# Mutating a minibinder against superoxide dismutase

The target was superoxide dismutase.

Target sequence: MSEKTIEELLIEHQDNPAVRNNGGGFWNHCLFWDTLASKPTTPSNELLSTINDTFGSLDGLKDEIKSSALKRFGSGWAWLCVSSGSLSVCSTPNQDNPLMTGDGIPILGVDVWEHAYYKKFGPARGDYIDSWWNVINWEKVSEIFDKSNF

Starting minibinder: MSPIEEIIERAKELFRELEESPRGGFRDEVMDLMSEMNEIAPSISSTEKLLGWVLLQSQYDYVEGEKPKEELREEAESVIEELDEYFSR

Modelled complex:
């Protein structure tokens, strides 16, 4: 079982042209995979309190992310980010991410590339996102949130 | 053969087919493999995730018209060489 950071892994394989050219997208997918869970999870008290302050409720956050993901024309990602001690929602095209754009530290992201949802949901991106909420590893998201605030 | 090895072998065969086919051929198969990869990603090693994902993403970009065939060949041949080495140990 590997415990290498994504940065260590990317450096280890940096001479591989596929890795050099696609490393940012791999970073995005690592966050996505790491924040999936096989069991129901809930946000930490600190994360939930911050979500409530920013979006009114967890459902409010879900609405913001879904709206951002549905407005994303073409392939990309929708994100929950920490910036200057505040939470925000944004989206990025293709395999860009908020670290690249300077919009903040992503703590959760949903992949809205067609290959992420088309097999099970066809063109129904909204249904995919609705189902995705049930498989989020909120413990991992909360861990990332804690590290980004300190 | 493990699930990741099966996906990788299918991805290698798909690359050989893509070299011989018009752009966009086998698009559904690329998408199927990427979906299967996403499903098993939590259960495989970080190296397997990296090499498997970049192989499939390179092919996906090609079938979608975002990557020229020459770049697909360079990327796929390089990562397949590393995968062959990884699974031979």
């Amino acid at each position: 079982m590997s415990e290498k950071t994504i940065e260590e892994l990317l450096i280890e394989h940096q001479d591989n042209p596929a890795v050099r050219n696609n490393g940012g997208g791999f970073w995005n997918h690592c966050l996505f995979w790491d924040t999936l869970a096989s069991k129901p999870t809930t946000p930490s008290n600190e994360l939930l309190s911050t979500i409530n302050d920013t979006f009114g409720s967890l459902d409010g956050l879900k609405d913001e992310i879904k709206s951002s993901a549905l407005k994303r024309f073409g392939s990309g990602w929708a994100w929950l980010c920490v910036s200057s001690g505040s939470l925000s929602v944004c989206s990025t095209p293709n395999q860009d991410n908020p670290l690249m754009t300077g919009d903040g530290i992503p703590i959760l992201g949903v992949d809205v590339w067609e290959h992420a949802y088309y097999k099970k949901f066809g063109p129904a991106r909204g249904d995919y996102i609705d189902s995705w909420w049930n498989v989020i590893n909120w413990e991992k998201v909360s861990e990332i949130f804690d590290k980004s605030n300190f | 053969m493990s699930p990741i090895e099966e996906i990788i072998e299918r991805a290698k065969e798909l690359f050989r087919e893509l070299e011989e086919s018009p752009r966009g051929g086998f698009r559904d198969e690329v998408m199927d493999l990427m979906s299967e990869m996403n499903e098993i990603a939590p259960s495989i090693s970080s190296t397997e995730k990296l090499l498997g994902w970049v192989l499939l993403q390179s092919q996906y970009d090609y079938v979608e018209g975002e990557k020229p065939k020459e770049e697909l060949r360079e990327e796929a041949e390089s990562v397949i060489e590393e995968l062959d080495e990884y699974f031979s140990r």

Every structure and outcome here was computed rather than measured, so each statement about binding is a prediction.

## The patch around target Ala18 and Val19

The first variant combined E36Q in binder helix 2 with V79M in helix 4, and predicted affinity was essentially unchanged. Glu36 had formed a salt bridge with target Lys119, whereas the neutral Gln36 found no lasting partner. Val79 had only grazed target Asn16 and Ala18. The longer Met79 packed against Ala18, although binder Val54 lost contact with target Val19. Gains and losses may have cancelled, or each may have mattered little. The starting design remained the incumbent, the best design so far and the parent of the next variant.

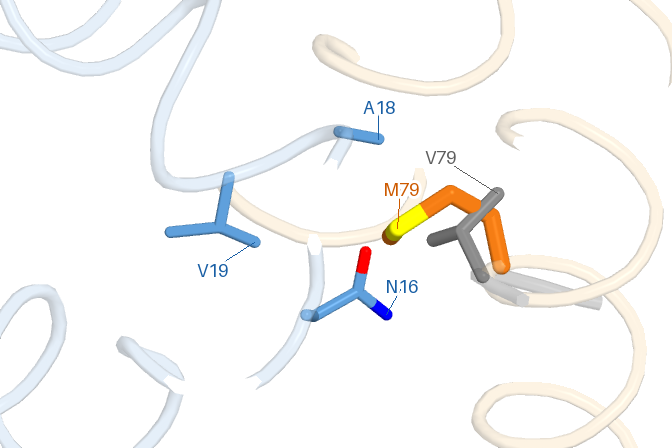
V79M near target Asn16, Ala18 and Val19, with the old side chain in gray, the new one in orange and target residues in blue. Only one of the repeated predictions is pictured each time, with dashes for its possible hydrogen bonds; some don't hold up in repeat predictions, and the text doesn't count them.

L50Y, in helix 3, was predicted to destabilize the complex. Leu50 had nestled among target Leu9, His13, Val19 and Phe26, a largely nonpolar group well suited to a branched hydrocarbon. The variant could not be placed reliably on the target, so the contacts of Tyr50 were unknown. A rigid ring tipped with a hydroxyl was plausibly too long or too polar for this space. Leucine stayed.

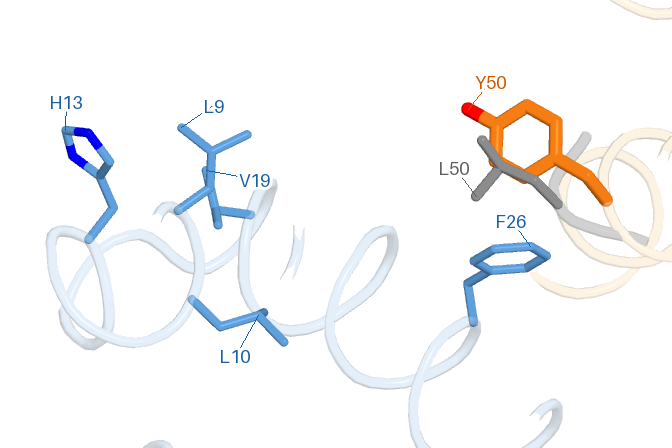
L50Y with target Leu9, Leu10, His13, Val19 and Phe26.

With V54L, one turn further along helix 3, predicted affinity held steady. Val54 had packed against target Ala18, Val19 and Asn22. Leu54 kept the nonpolar partners, Ala18 and Val19, but no longer touched Asn22. In this background the extra carbon seemed to fit without adding anything useful, and the incumbent kept valine.

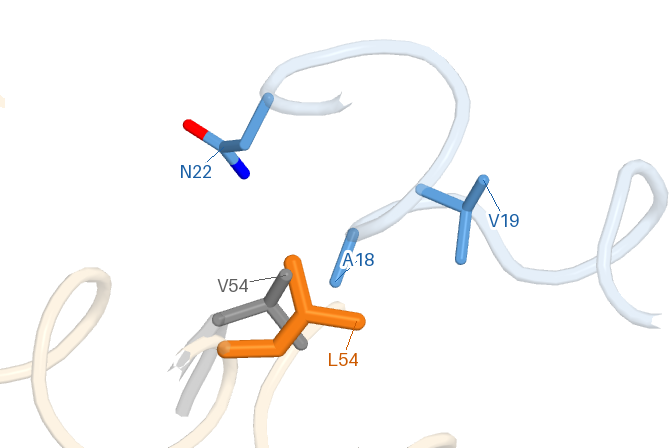
V54L beside target Ala18, Val19 and Asn22.

Pairing E74A with E75I in helix 4 lowered predicted affinity. Both glutamates had rested on target Pro17, and Glu75 had also packed against Ala18 and Asn21 while hydrogen bonding to Asn21 and Asn22. No trustworthy bound structure emerged for the variant. Isoleucine cannot accept side-chain hydrogen bonds from those asparagines, and alanine has little reach, so either mutation could have contributed. Neither was kept.

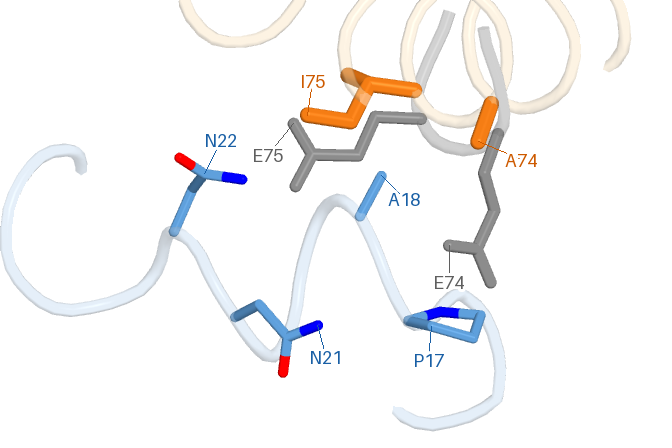
E75I and E74A with target Pro17, Ala18, Asn21 and Asn22.

## The flank at target His115 and Lys119

D32H, in helix 2, made no real difference to predicted affinity. Asp32 had only brushed target Lys119, and His32 made no persistent contact with the target. Meanwhile, binder Glu39 picked up a salt bridge to Lys119. Several acidic residues lay along this helix, and the flexible lysine could apparently pair with different ones, which may have made Asp32 dispensable. The incumbent was unchanged.

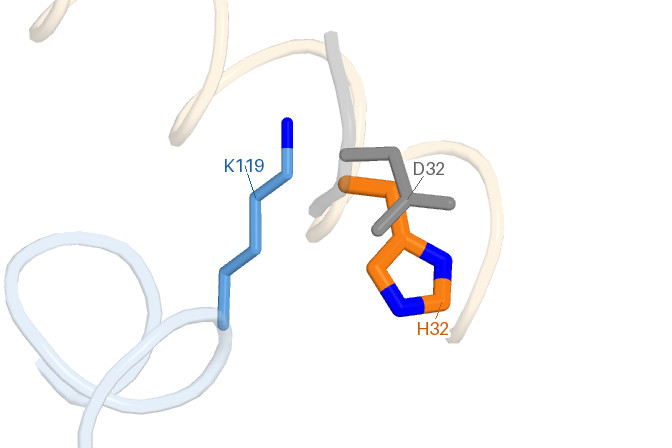
D32H near target Lys119.

Y60F, in helix 3, likewise left predicted affinity about where it was. Tyr60 had packed against target Trp113 and His115. Phe60, which lacks only the hydroxyl, stayed on Trp113 but lost His115. The tyrosine's contact with the histidine therefore seemed to be worth little, and the mutation was not carried forward.

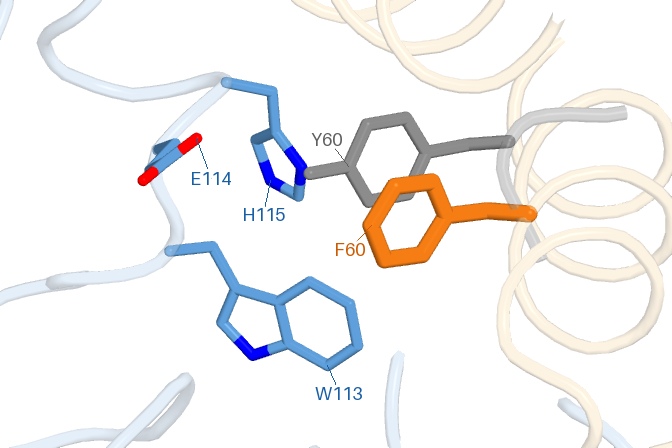
Y60F alongside target Trp113, Glu114 and His115.

## Polar contacts around the rim

Predicted affinity was higher with V79T, in helix 4. Where Val79 had scarcely reached target Asn16 and Ala18, Thr79 formed a hydrogen bond with Asn16. Threonine has nearly the shape of valine, with a hydroxyl in place of a methyl, so it can engage a neighboring amide without needing more room. Binder Ser78 gave up its own hydrogen bond to Asn16, and Glu82 stopped packing against that residue. The gain thus probably came from a better placed bond, a benefit that the nonpolar Met79 could not have offered. This variant became the incumbent.

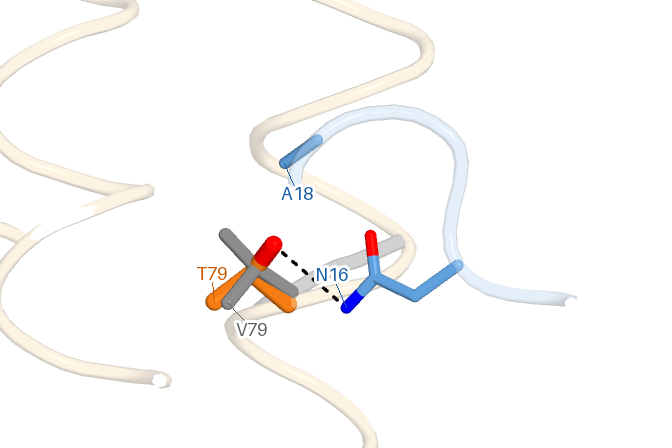
V79T next to target Asn16 and Ala18.

S46Y in helix 3, together with E82S in helix 4, was predicted to destabilize the complex severely. Ser46 had hydrogen bonded to target Glu3 through both backbone and side chain, and had packed against Leu9. Glu82 had hydrogen bonded to target His13 and Asn16. The variant's position on the target was too uncertain to read new contacts from. Tyrosine may have crowded the serine's site, and Ser82 may have been too short to reach the glutamate's partners, but the effects could not be separated. Both mutations were dropped.

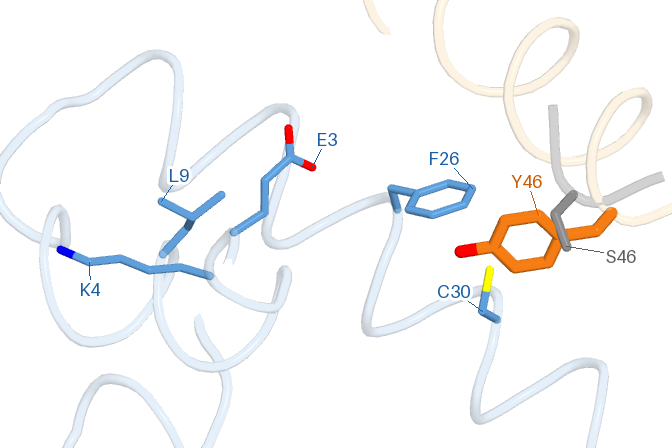
S46Y with target Glu3, Lys4, Leu9, Phe26 and Cys30.

The next variant carried Y60E in helix 3 and E66R in the following loop, and it was predicted to stabilize the complex. Glu60 preserved the tyrosine's packing against target Trp113 and His115 and added a hydrogen bond to His115. Glu66 had lacked a regular target partner, whereas Arg66 lay against Trp113. A carboxylate is a good acceptor for a histidine NH, and arginine's flat, charged end often associates with aromatic rings. Either or both could have supplied the gain. Together with Y60F, the result suggested that position 60 did not need a ring. Both mutations joined Thr79 in the new incumbent.

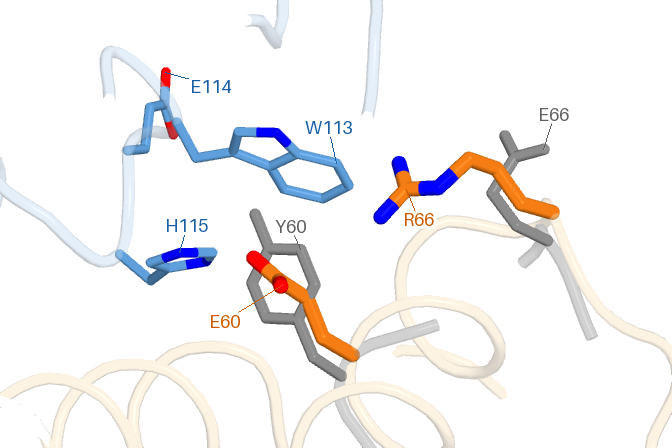
Y60E and E66R with target Trp113, Glu114 and His115.

S46L on its own, in helix 3, made predicted affinity much lower. In the incumbent, Ser46 hydrogen bonded to target Glu3, which a leucine side chain cannot do. The variant settled into no dependable binding mode, leaving it unclear whether the lost hydroxyl or the added bulk mattered more. Here, at least, a change at position 46 was enough to cause a large predicted loss. Serine was retained.

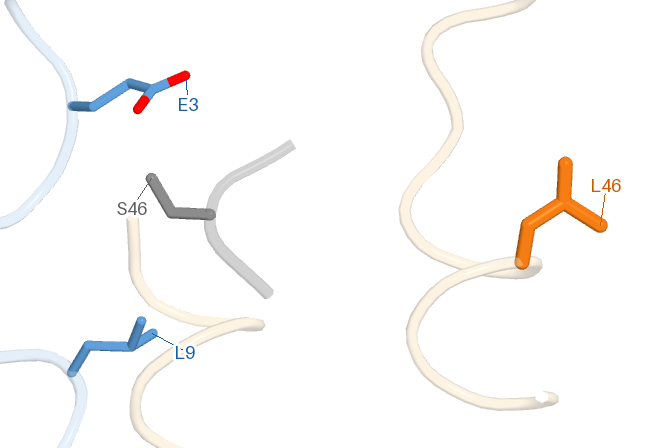
S46L near target Glu3 and Leu9, with the variant superimposed on the earlier design's pose.

## The center at target Trp33 and its surroundings

N38D in helix 2 and K49R in helix 3 together raised predicted affinity. Asp38 kept the hydrogen bond that Asn38 had made with target Trp33, although it placed a negative charge near target Asp111. Arg49 packed against target Phe26 and Trp33 as Lys49 had, and also formed a salt bridge with Asp34. Elsewhere, binder Glu36 again paired with target Lys119, while Ser46 lost its hydrogen bond to target Glu3.

Arginine can lie against aromatic rings while reaching a carboxylate, which made its new salt bridge an appealing explanation. It was never tried alone, however, and Asp38 could have either helped through a stronger hydrogen bond or hindered through repulsion. The incumbent took on both mutations.

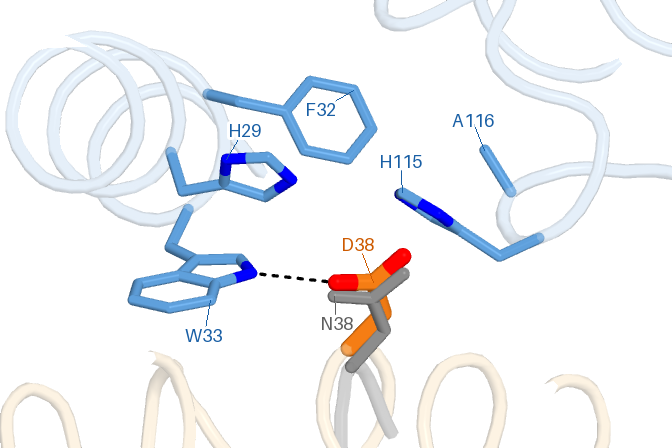
N38D among target His29, Phe32, Trp33, His115 and Ala116.

V54L was then tried in helix 3 of this incumbent, and predicted affinity fell sharply. Val54 had packed against target Ala18 and Val19, but Leu54 held no consistent target contact. Binder Leu50 also came away from target Leu9, His13 and Val19, while binder Pro42 gained contacts with target Trp33 and Leu36. The pattern suggested that the binder had shifted and lifted off the nonpolar patch. The same mutation had been tolerated in the starting design, so the intervening changes may have left less freedom to accommodate it. Valine stayed.

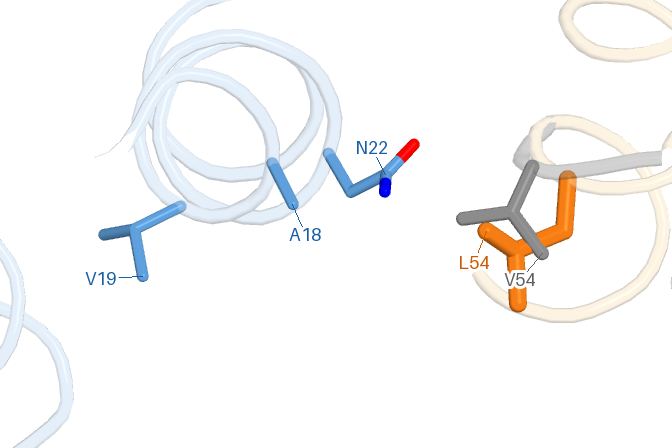
V54L with target Ala18, Val19 and Asn22.

E39D, in helix 2, was predicted to destabilize the complex greatly. Glu39 had no stable target partner in the incumbent, and the shorter Asp39 formed a salt bridge with target Lys120. Binder Met37 and Pro42 gained packing against target Trp33 and Leu36, respectively. However, binder Arg49 lost target Phe26, and Leu50 lost target Leu9 and His13. As in the preceding variant, the large drop coincided with Leu50 losing its packing, and an added ion pair at the edge apparently could not compensate. The mutation was discarded.

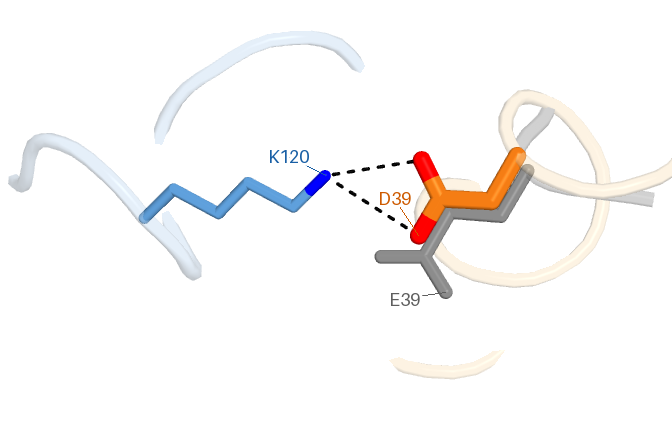
E39D beside target Lys120.

For D28E, also in helix 2, predicted affinity was higher. Neither Asp28 nor Glu28 made sustained contact with the target, so the contacts did not explain the gain. Glutamate generally favors a helix more than aspartate does and might have steadied this part of the binder, but that was only a possibility. The variant became the incumbent.

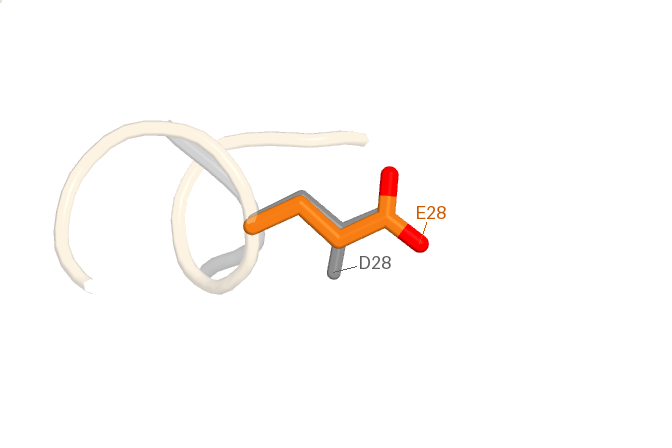
D28E, with no target residue close enough to be drawn.

## The start of helix 3 and the neighboring helices

Combining M31L in helix 2 with S46L in helix 3 gave far lower predicted affinity. Met31 had packed against target Glu114, His115 and Tyr118, while Ser46 was once more hydrogen bonded to target Glu3 and resting on Leu9. The variant yielded no credible bound arrangement. Branched leucine might have followed the target's surface less well than flexible methionine, but S46L had already caused a large predicted loss alone, so the cost of M31L remained unknown. Neither mutation was adopted.

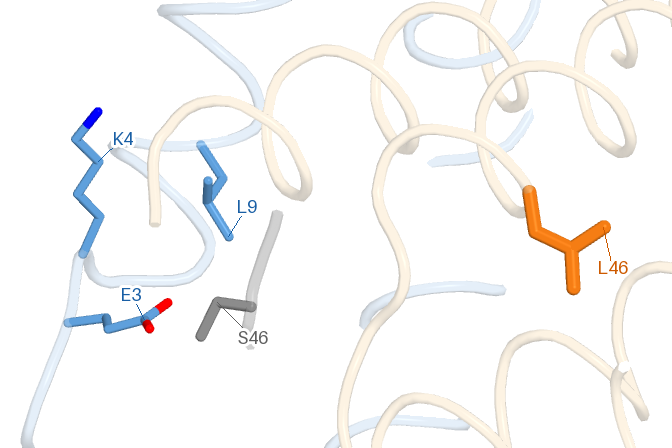
S46L with target Glu3, Lys4 and Leu9, shown with the variant overlaid on the earlier design's pose.

When S46L was paired with G52A, also in helix 3, predicted affinity was about equal to the incumbent's. Leu46 exchanged the serine's contacts with target Glu3 and Leu9 for packing against target Ile6, and binder Leu51 lost contact with target His13. Neither Gly52 nor Ala52 engaged the target steadily. Alanine favors helices more than glycine does and may have offset a cost of Leu46, although G52A was never tried alone. Leucine could evidently be accommodated at position 46 in some settings, but it brought no predicted advantage, and the incumbent stood.

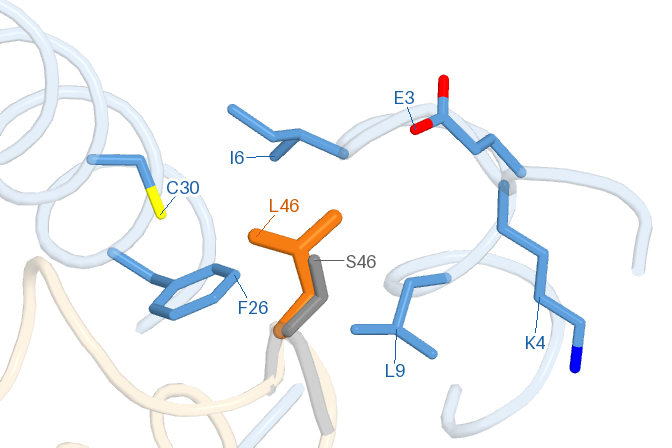
S46L among target Glu3, Lys4, Ile6, Leu9, Phe26 and Cys30.

M37L in helix 2 with S78A in helix 4 was predicted to destabilize the complex. Met37 had packed against target Trp33, and Leu37 did not maintain that contact. Ala78 still rested on target Pro17, as Ser78 had. Binder Met31 also lost target Tyr118, and Ser46 lost target Leu9. Methionine's longer reach toward the tryptophan offered a plausible explanation, but a contribution from S78A could not be excluded. Both mutations were set aside.

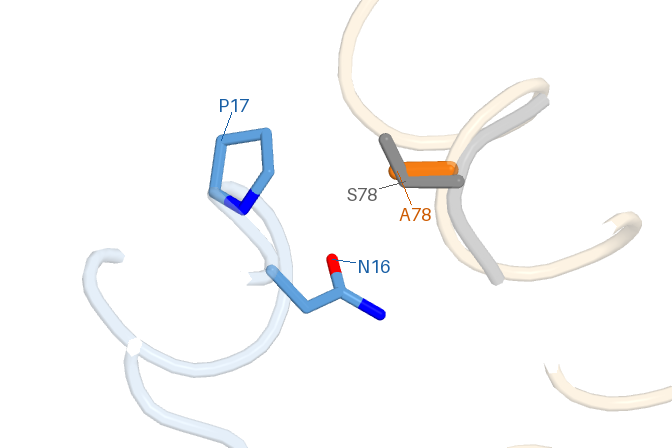
S78A near target Asn16 and Pro17.

## The assembled interface

The best design overall carried D28E, N38D, K49R, Y60E, E66R and V79T. Its predicted affinity was far higher than that of the starting design, and its interface was modeled with confidence.

Final minibinder: MSPIEEIIERAKELFRELEESPRGGFREEVMDLMSEMDEIAPSISSTERLLGWVLLQSQEDYVEGRKPKEELREEAESTIEELDEYFSR

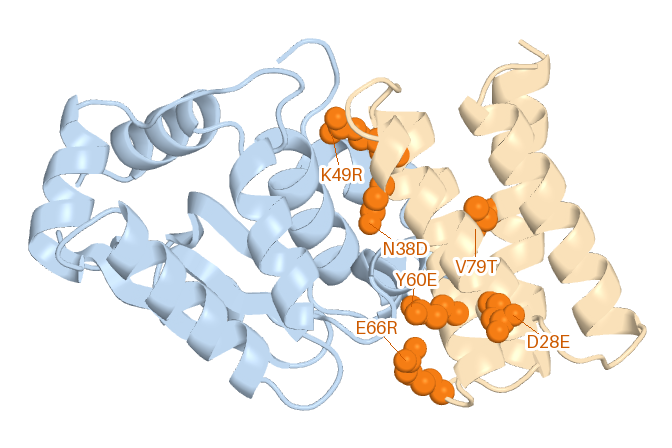
The whole final complex, with the target in pale blue, the binder in pale orange and the side chains that differ from the start as orange spheres.

## What this target wants from a binder

The predictions favored a closely fitted core on binder helix 3. Medium-sized aliphatic residues suited the nonpolar patch, with Leu50 against target Leu9, His13, Val19 and Phe26, and Val54 against Ala18 and Val19. Binder Trp53, which was never mutated, spanned target Asn22, Gly25, Phe26, His29 and Trp33. Long, flexible methionines at binder positions 31 and 37 reached the target's His115 region and Trp33, although neither was tested alone.

Around that core, the predictions favored polar side chains matched to specific partners. The clearest case was the small hydroxyl-bearing Thr79 at target Asn16. Glu60 at target His115 with Arg66 at Trp113, and Asp38 at target Trp33 with Arg49 at Asp34, were supported as pairs. Glu75 and Glu82 provided long hydrogen-bond acceptors for target Asn21, His13 and Asn16, and a small serine at position 46 suited target Glu3. Glu28 was preferred for reasons the contacts did not reveal.

The predictions argued against tyrosine at position 50, larger residues at 46 and 54, whose tolerance depended on the rest of the sequence, and aspartate at 39. Variants that removed the helix 4 glutamates also fared poorly. Above all, the predictions disfavored new contacts at the edge that came at the expense of the packing around binder Leu50.